Client: The target is a calcineurin-like phosphoesterase domain-containing protein from Micrococcales: MSLVLIADTHLPKRAKQLPEPLWRAVDAADVVIHAGDWVDEATLDALEARSRRLIGVYGNNDGAGLRARLPEVARAEIAGIRIAA

The starting minibinder is: PPLEVNIGALQIRLTDDGWITIREVRDPNARPIFYDPNKGILPGPDGRSALVVEIPDTPEDLFRRFEEIARALNQ

Modelled complex:
């Protein structure tokens, strides 16, 4: 079972497409976790469309649209392991 | 006591009661990285970090895999 963790280390001014090597990892992953700083809803839309299971939480710099769609904290059990974001 | 590693903007902890916790920690000096178990550590594209791991049987083993990634980043 494959897990991908994503976070941004710099805030771009505009959302960028995820690069192709990262999309290949997402396509192969059983679970994708995005720990916040999505930039905008387009990234959330893209990951929702392509991930088998997406666990996303908003971060400090995420705006109202993302906060309305994502929890601050998410808890899950993945392959018998308890994970919280 | 909880164990903790930081990998780029990700803080990963193993709690005393067996939870893996994952939080974003903003660090403007963190180097973006893309980790893949088959290719190792690569530059993170466009300021994004991503870690690819295979989930093992226990939270202790999962945390150990994150420790190995963090150690590799430092040397």
């Amino acid at each position: 079972m494959s897990l991908v963790l994503i976070a941004d280390t710099h805030l771009p001014k505009r959302a960028k497409q995820l690069p192709e090597p990262l999309w290949r990892a997402v396509d192969a992953a059983d679970v994708v976790i995005h720990a916040g700083d999505w930039v905008d809803e387009a990234t959330l839309d893209a990951l929702e469309a392509r991930s088998r299971r997406l666990i996303g939480v908003y971060g400090n710099n995420d705006g109202a649209g993302l906060r309305a769609r994502l929890p601050e904290v998410a808890r899950a059990e993945i392959a018998g392991i308890r994970i919280a974001a | 006591p909880p164990l903790e590693v930081n990998i780029g903007a990700l803080q990963i902890r193993l709690t005393d009661d067996g939870w893996i916790t994952i939080r974003e920690v903003r660090d403007p000096n963190a180097r973006p990285i893309f980790y893949d178990p088959n290719k190792g550590i690569l530059p993170g594209p466009d300021g994004r970090s991503a870690l690819v791991v295979e989930i093992p049987d226990t939270p202790e083993d999962l945390f150990r895999r994150f420790e190995e990634i963090a150690r590799a980043l430092n040397q």

Where do they meet?

Consultant: Binder strand 49–54 pairs with the target strand running through L3, L5 and A7, while binder I20 and I22 pair with target R82 and A84. A binder helix covers target L5 and I81, and the target's acidic D8 and D37 lie in nearby loops. All structures and binding effects here are computed, with nothing measured.

Client: Consider binder edits G47->H and A50->F. Do they raise, lower or preserve binding?

Consultant: They lower predicted binding. Loop residue 47 keeps its hydrogen bonds to target T9, and F50 reaches target I6 besides L22. But binder V52 and V53 lose their packing, perhaps because added bulk disturbs the strand. The starting design remains our template, the best so far.

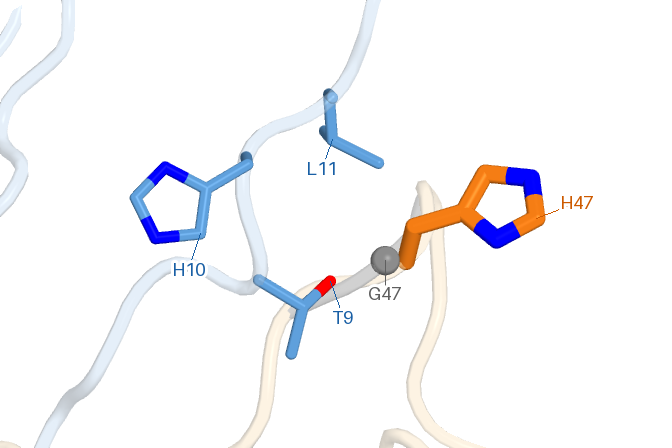
G47->H near target T9 and L11, with the old side chain gray, the new orange and target residues blue. These views use one predicted model apiece and draw its polar contacts as dashes; the text counts only contacts that most of the models share.

Client: Do R26->D and I55->V give better affinity than the template has?

Consultant: No, predicted affinity is about equal. Loop position 26 only grazes the target either way. V55 still holds target M1 and L3, exchanging I78 for A79. Neither edit is kept.

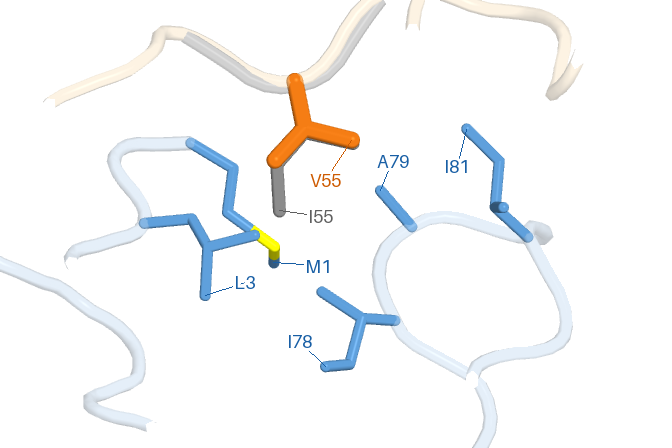
I55->V beside target M1, L3, I78 and A79.

Client: Briefly, how do I22->L and L51->W change binding?

Consultant: They sharply erode modelled binding. Both strand positions keep their backbone pairing, and binder L22 adds target I33 and I83, yet binder L10 loses target A7. The new side chains may crowd each other around target L5.

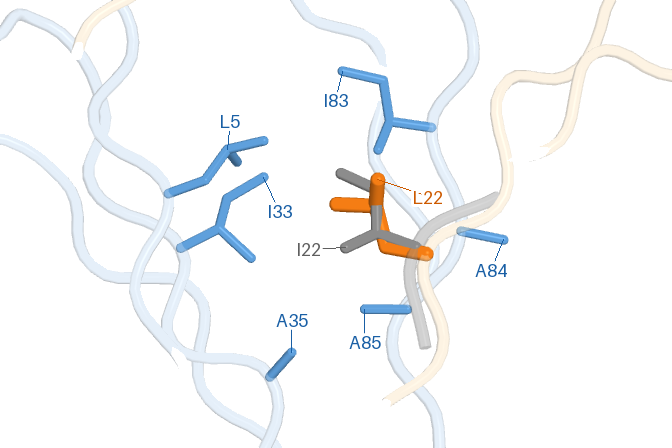
I22->L among target L5, I33 and I83.

Client: Are G47->L and R48->A likely to be harmful?

Consultant: No, they are predicted to be neutral. The loop gives up hydrogen bonds to target T9 and a salt bridge to D8. New packing against target P19 and T9 may compensate.

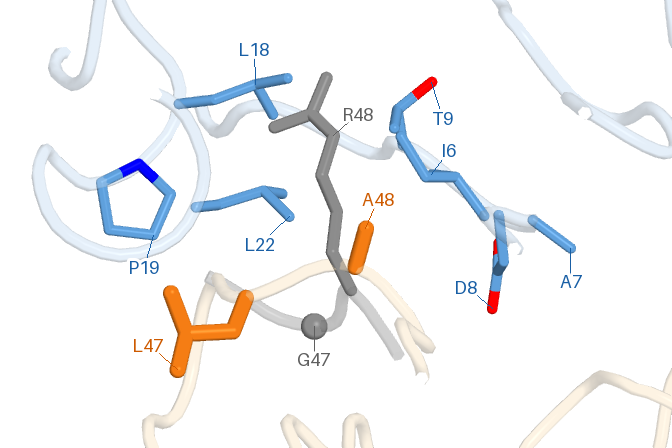
R48->A and G47->L near target D8, T9 and P19.

Client: Would the variant with L51->K and F66->Y bind weaker or stronger?

Consultant: Weaker, by prediction. Binder 51 loses its pairing and packing with target L5, and the binder shifts, although helix residue Y66 still meets L5. Lysine's charge probably suits this hydrophobic patch poorly.

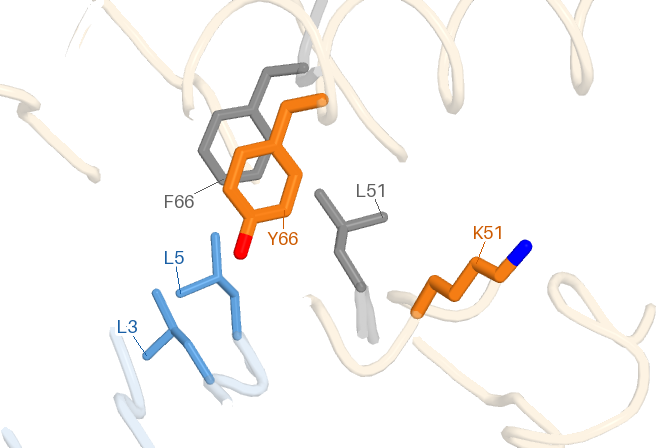
L51->K and F66->Y beside target L3 and L5.

Client: Quick check on A9->W with W19->V: gain, loss or wash?

Consultant: A predicted wash. Loop residue 9 moves from target T9 to A7. Strand residue 19 keeps target R82 but releases R75, I83 and A84. The contacts don't explain why this costs so little.

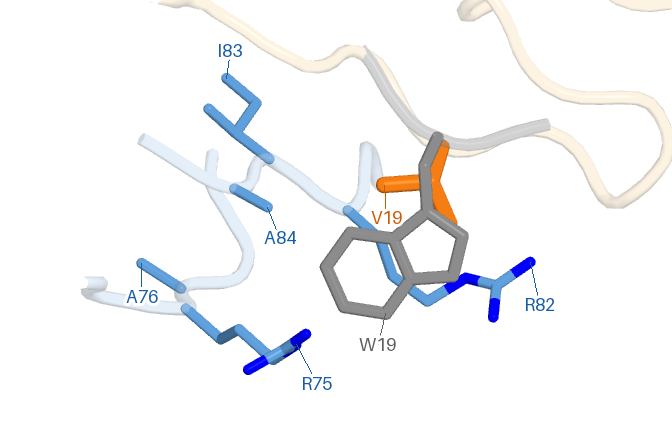
W19->V near target R75, R82, I83 and A84.

Client: Take V53->Y with F66->Y. Does binding rise, fall or hold?

Consultant: It is expected to fall. Y53 keeps its backbone bond to target L3 but loses the packing, and Y66 scarcely reaches target L5. These larger, more polar side chains may fit the patch badly.

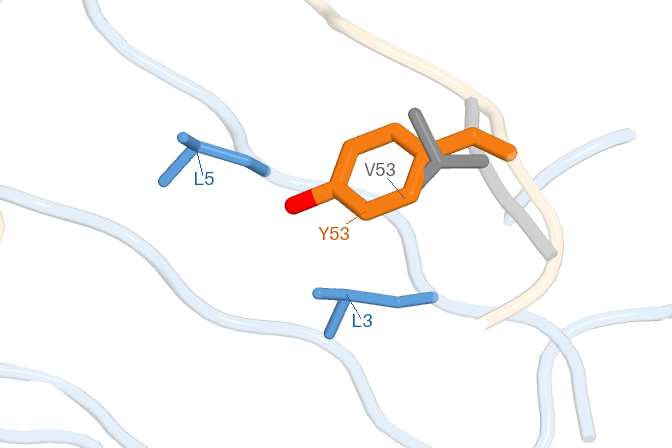
V53->Y beside target L3 and L5.

Client: Do W19->D and I20->M improve on the template's affinity?

Consultant: No, computed affinity is poorer. D19 forms a salt bridge with target R82 but sheds tryptophan's broader packing, while M20 keeps the backbone pairing. The valine variant sheds that packing without penalty, so the charge or the methionine may be responsible.

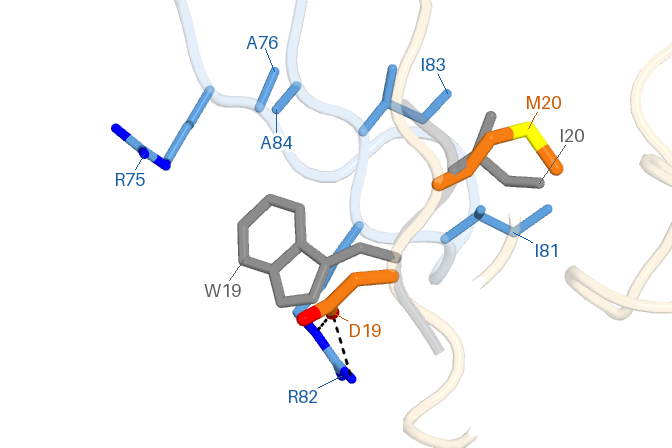
I20->M and W19->D near target R82, I83 and A84.

Client: How do I20->W and L62->M affect binding?

Consultant: Predicted binding drops steeply. W20 adds packing on target I81 and I83, and helix residue 62 stays on I81. However, binder V52 and V53 lose their packing, suggesting that bulk here loosens the other strand.

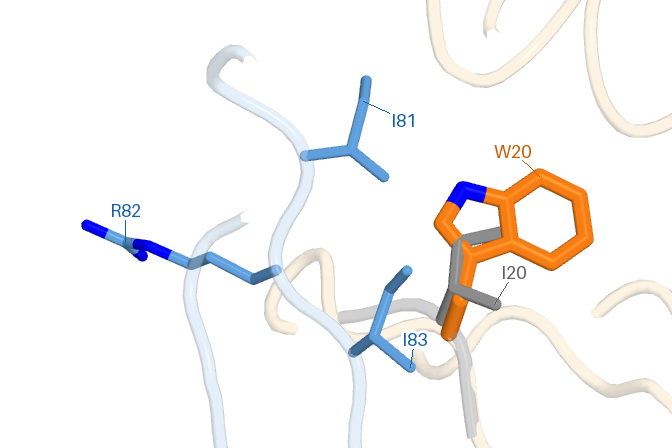
I20->W beside target I81, R82 and I83.

Client: Are L10->M and E24->K likely to hurt?

Consultant: No, the expected effect is neutral. M10 covers target L5 and A7 as leucine does. Strand residue 24 swaps a like-charge approach to target D37 for a salt bridge, which looks favorable but brings this pair no net gain.

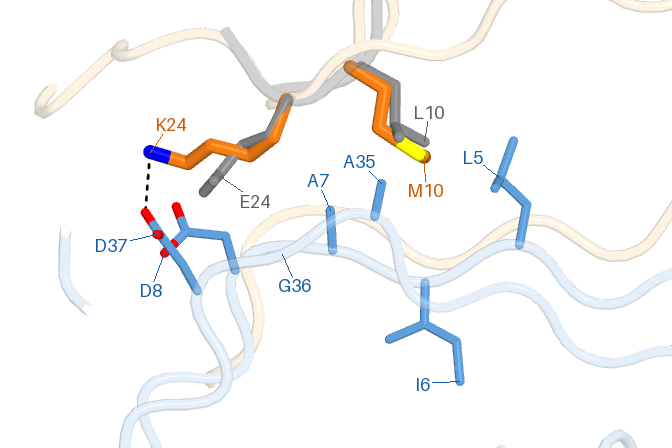
E24->K and L10->M near target L5, A7 and D37.

Client: Would I22->V with E24->R bind weaker or stronger?

Consultant: Stronger, the prediction says, and this variant becomes the template. V22 retains its contacts with target L5 and A84. Binder R24 forms a salt bridge with target D37 and rests against A7. Relieving repulsion plausibly helps, but the lysine variant does that too, so arginine's shape or the smaller valine may matter.

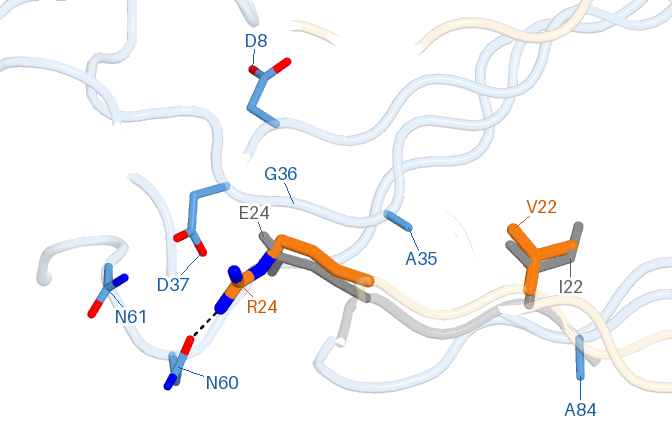
E24->R and I22->V near target D8, D37 and A84.

Client: R24->M with S49->Y: gain, loss or wash?

Consultant: A large predicted loss. M24 still touches target D37 but cannot form a salt bridge, and Y49 loses the backbone bond to target A7. Either could contribute.

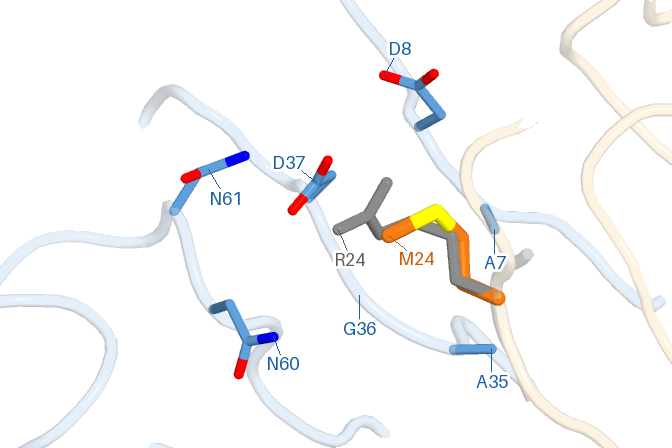
R24->M among target A7, A35 and D37.

Client: Consider R48->V and L51->I. Is binding raised, lowered or preserved?

Consultant: Raised, in the modelling, so both edits join the template. V48 lies against target T9 and L11, giving up the salt bridge to D8, while binder R24 now bridges both target D8 and D37. I51 keeps leucine's contacts with target L5. Removing a competing arginine may help, though neither edit is tested alone.

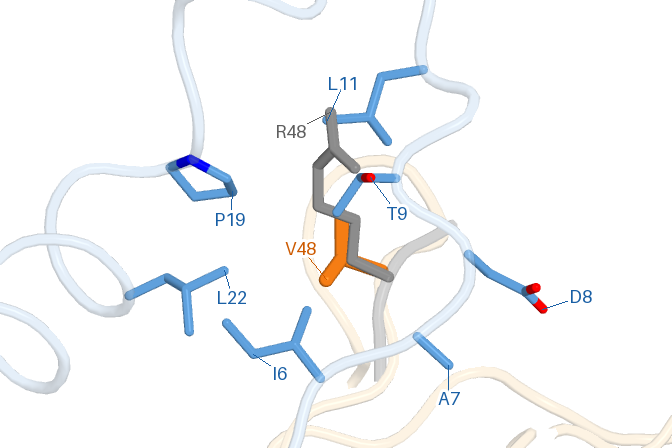
R48->V near target D8, T9 and L11.

Client: Do R24->E and E54->R give better affinity?

Consultant: No, poorer predicted affinity. Glutamate at 24 breaks the salt bridges and returns negative charge beside target D37. R54 loses the hydrogen bond to target M1 and the packing on S2.

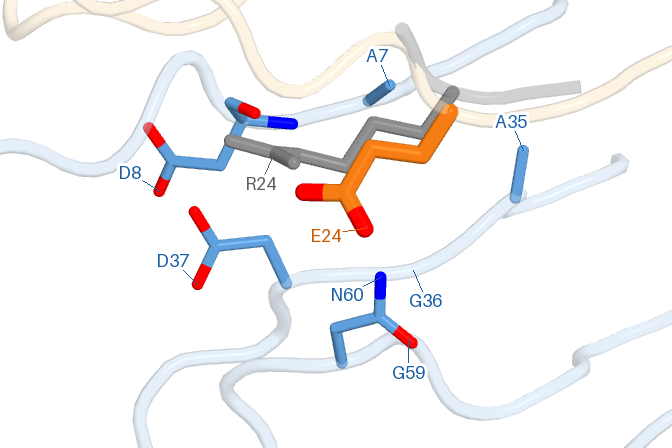
R24->E near target D8 and D37.

Client: What do P1->G and D46->S do?

Consultant: They boost computed binding, and both are carried forward. Binder residue 1 has no lasting target contact either way, and loop residue 46 eases off target L11. The contacts don't explain the gain.

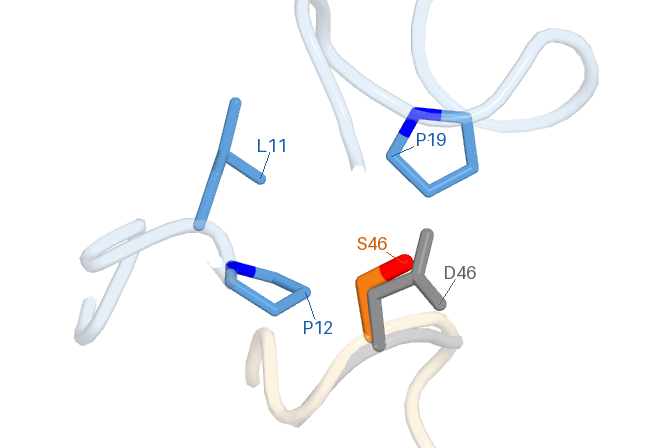
D46->S beside target L11, P12 and P19.

Client: Is S49->M with I51->V likely to be harmful?

Consultant: Yes, harm is predicted. Both keep their backbone bonds, but the shorter V51 no longer packs against target L5. That gap, or methionine's bulk at 49, may be the cost.

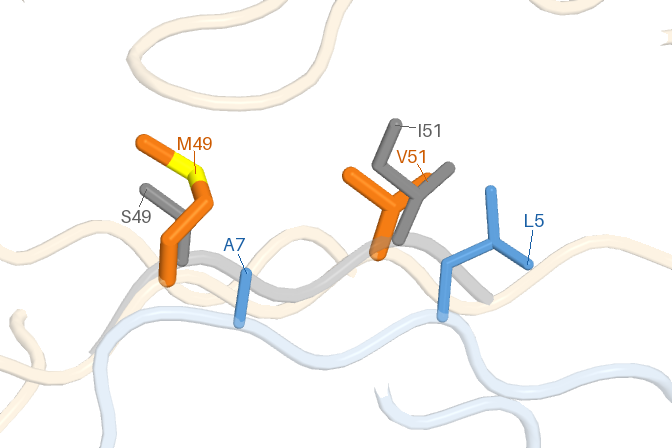
S49->M and I51->V beside target L5 and A7.

Client: Would S49->L with I55->M be weaker or stronger than the template?

Consultant: Much weaker, as modelled. L49 stays paired with target A7, and M55 additionally reaches target A79 and I81. Yet binder I20 and I51 lose packing and E54 loses its bond to target M1, suggesting the new side chains unsettle their neighbors.

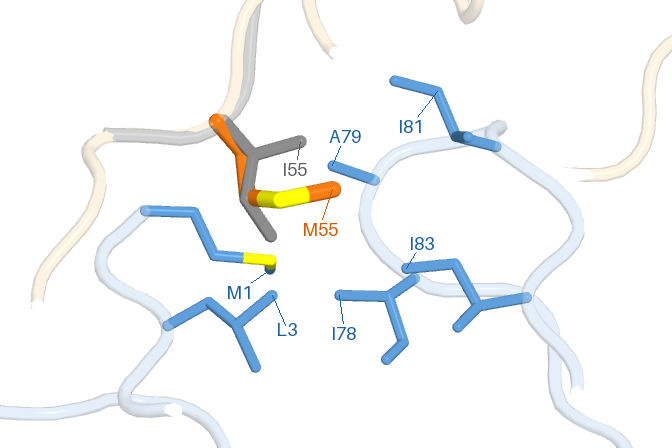
I55->M among target M1, L3, I78, A79 and I81.

Client: Quick check on R24->K and F66->L: gain, loss or wash?

Consultant: A large computed loss. K24 keeps the salt bridge to target D37 but not D8. L66 only brushes target L5, and binder V22 loses its packing there too. Both the charge pairing and the hydrophobic cover seem to suffer.

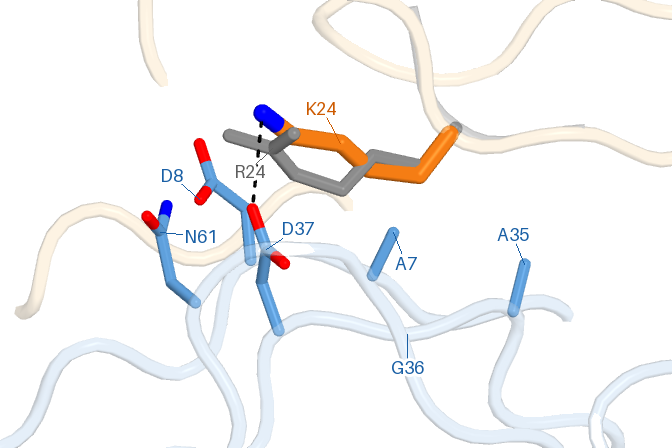
R24->K near target A7, D8 and D37.

Client: Which design is best overall?

Consultant: The template carrying P1->G, I22->V, E24->R, D46->S, R48->V and L51->I. It is predicted to bind far better than the start, with a confidently modelled interface: GPLEVNIGALQIRLTDDGWITVRRVRDPNARPIFYDPNKGILPGPSGVSAIVVEIPDTPEDLFRRFEEIARALNQ

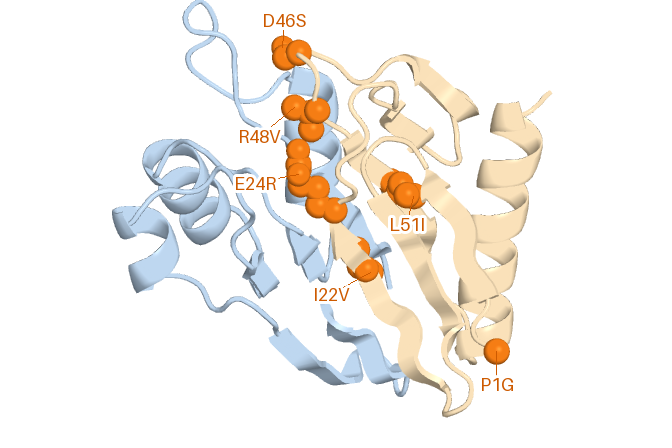
The final complex, with the target pale blue, the binder pale orange and side chains that differ from the start as orange spheres.

Client: So what does this target want from a binder?

Consultant: The predictions favor backbone pairing along both target strands, through binder 20 and 22 on one side and 49, 51, 53 and 55 on the other. Around target L3, L5 and I83, they favor moderately sized branched side chains, namely binder I20, V22, I51, V53 and I55, backed by F66. They also favor arginine at 24, spanning target D8 and D37, alongside valine at 48 and serine at 46 and 49.

They disfavor aromatic bulk at 20, 50, 51 or 53, larger residues at 49, lysine at 51, acid at 19 or 24, and replacing F66. Extra contacts at one position often come with losses elsewhere. Since the edits all come in pairs, each single-position preference remains an inference.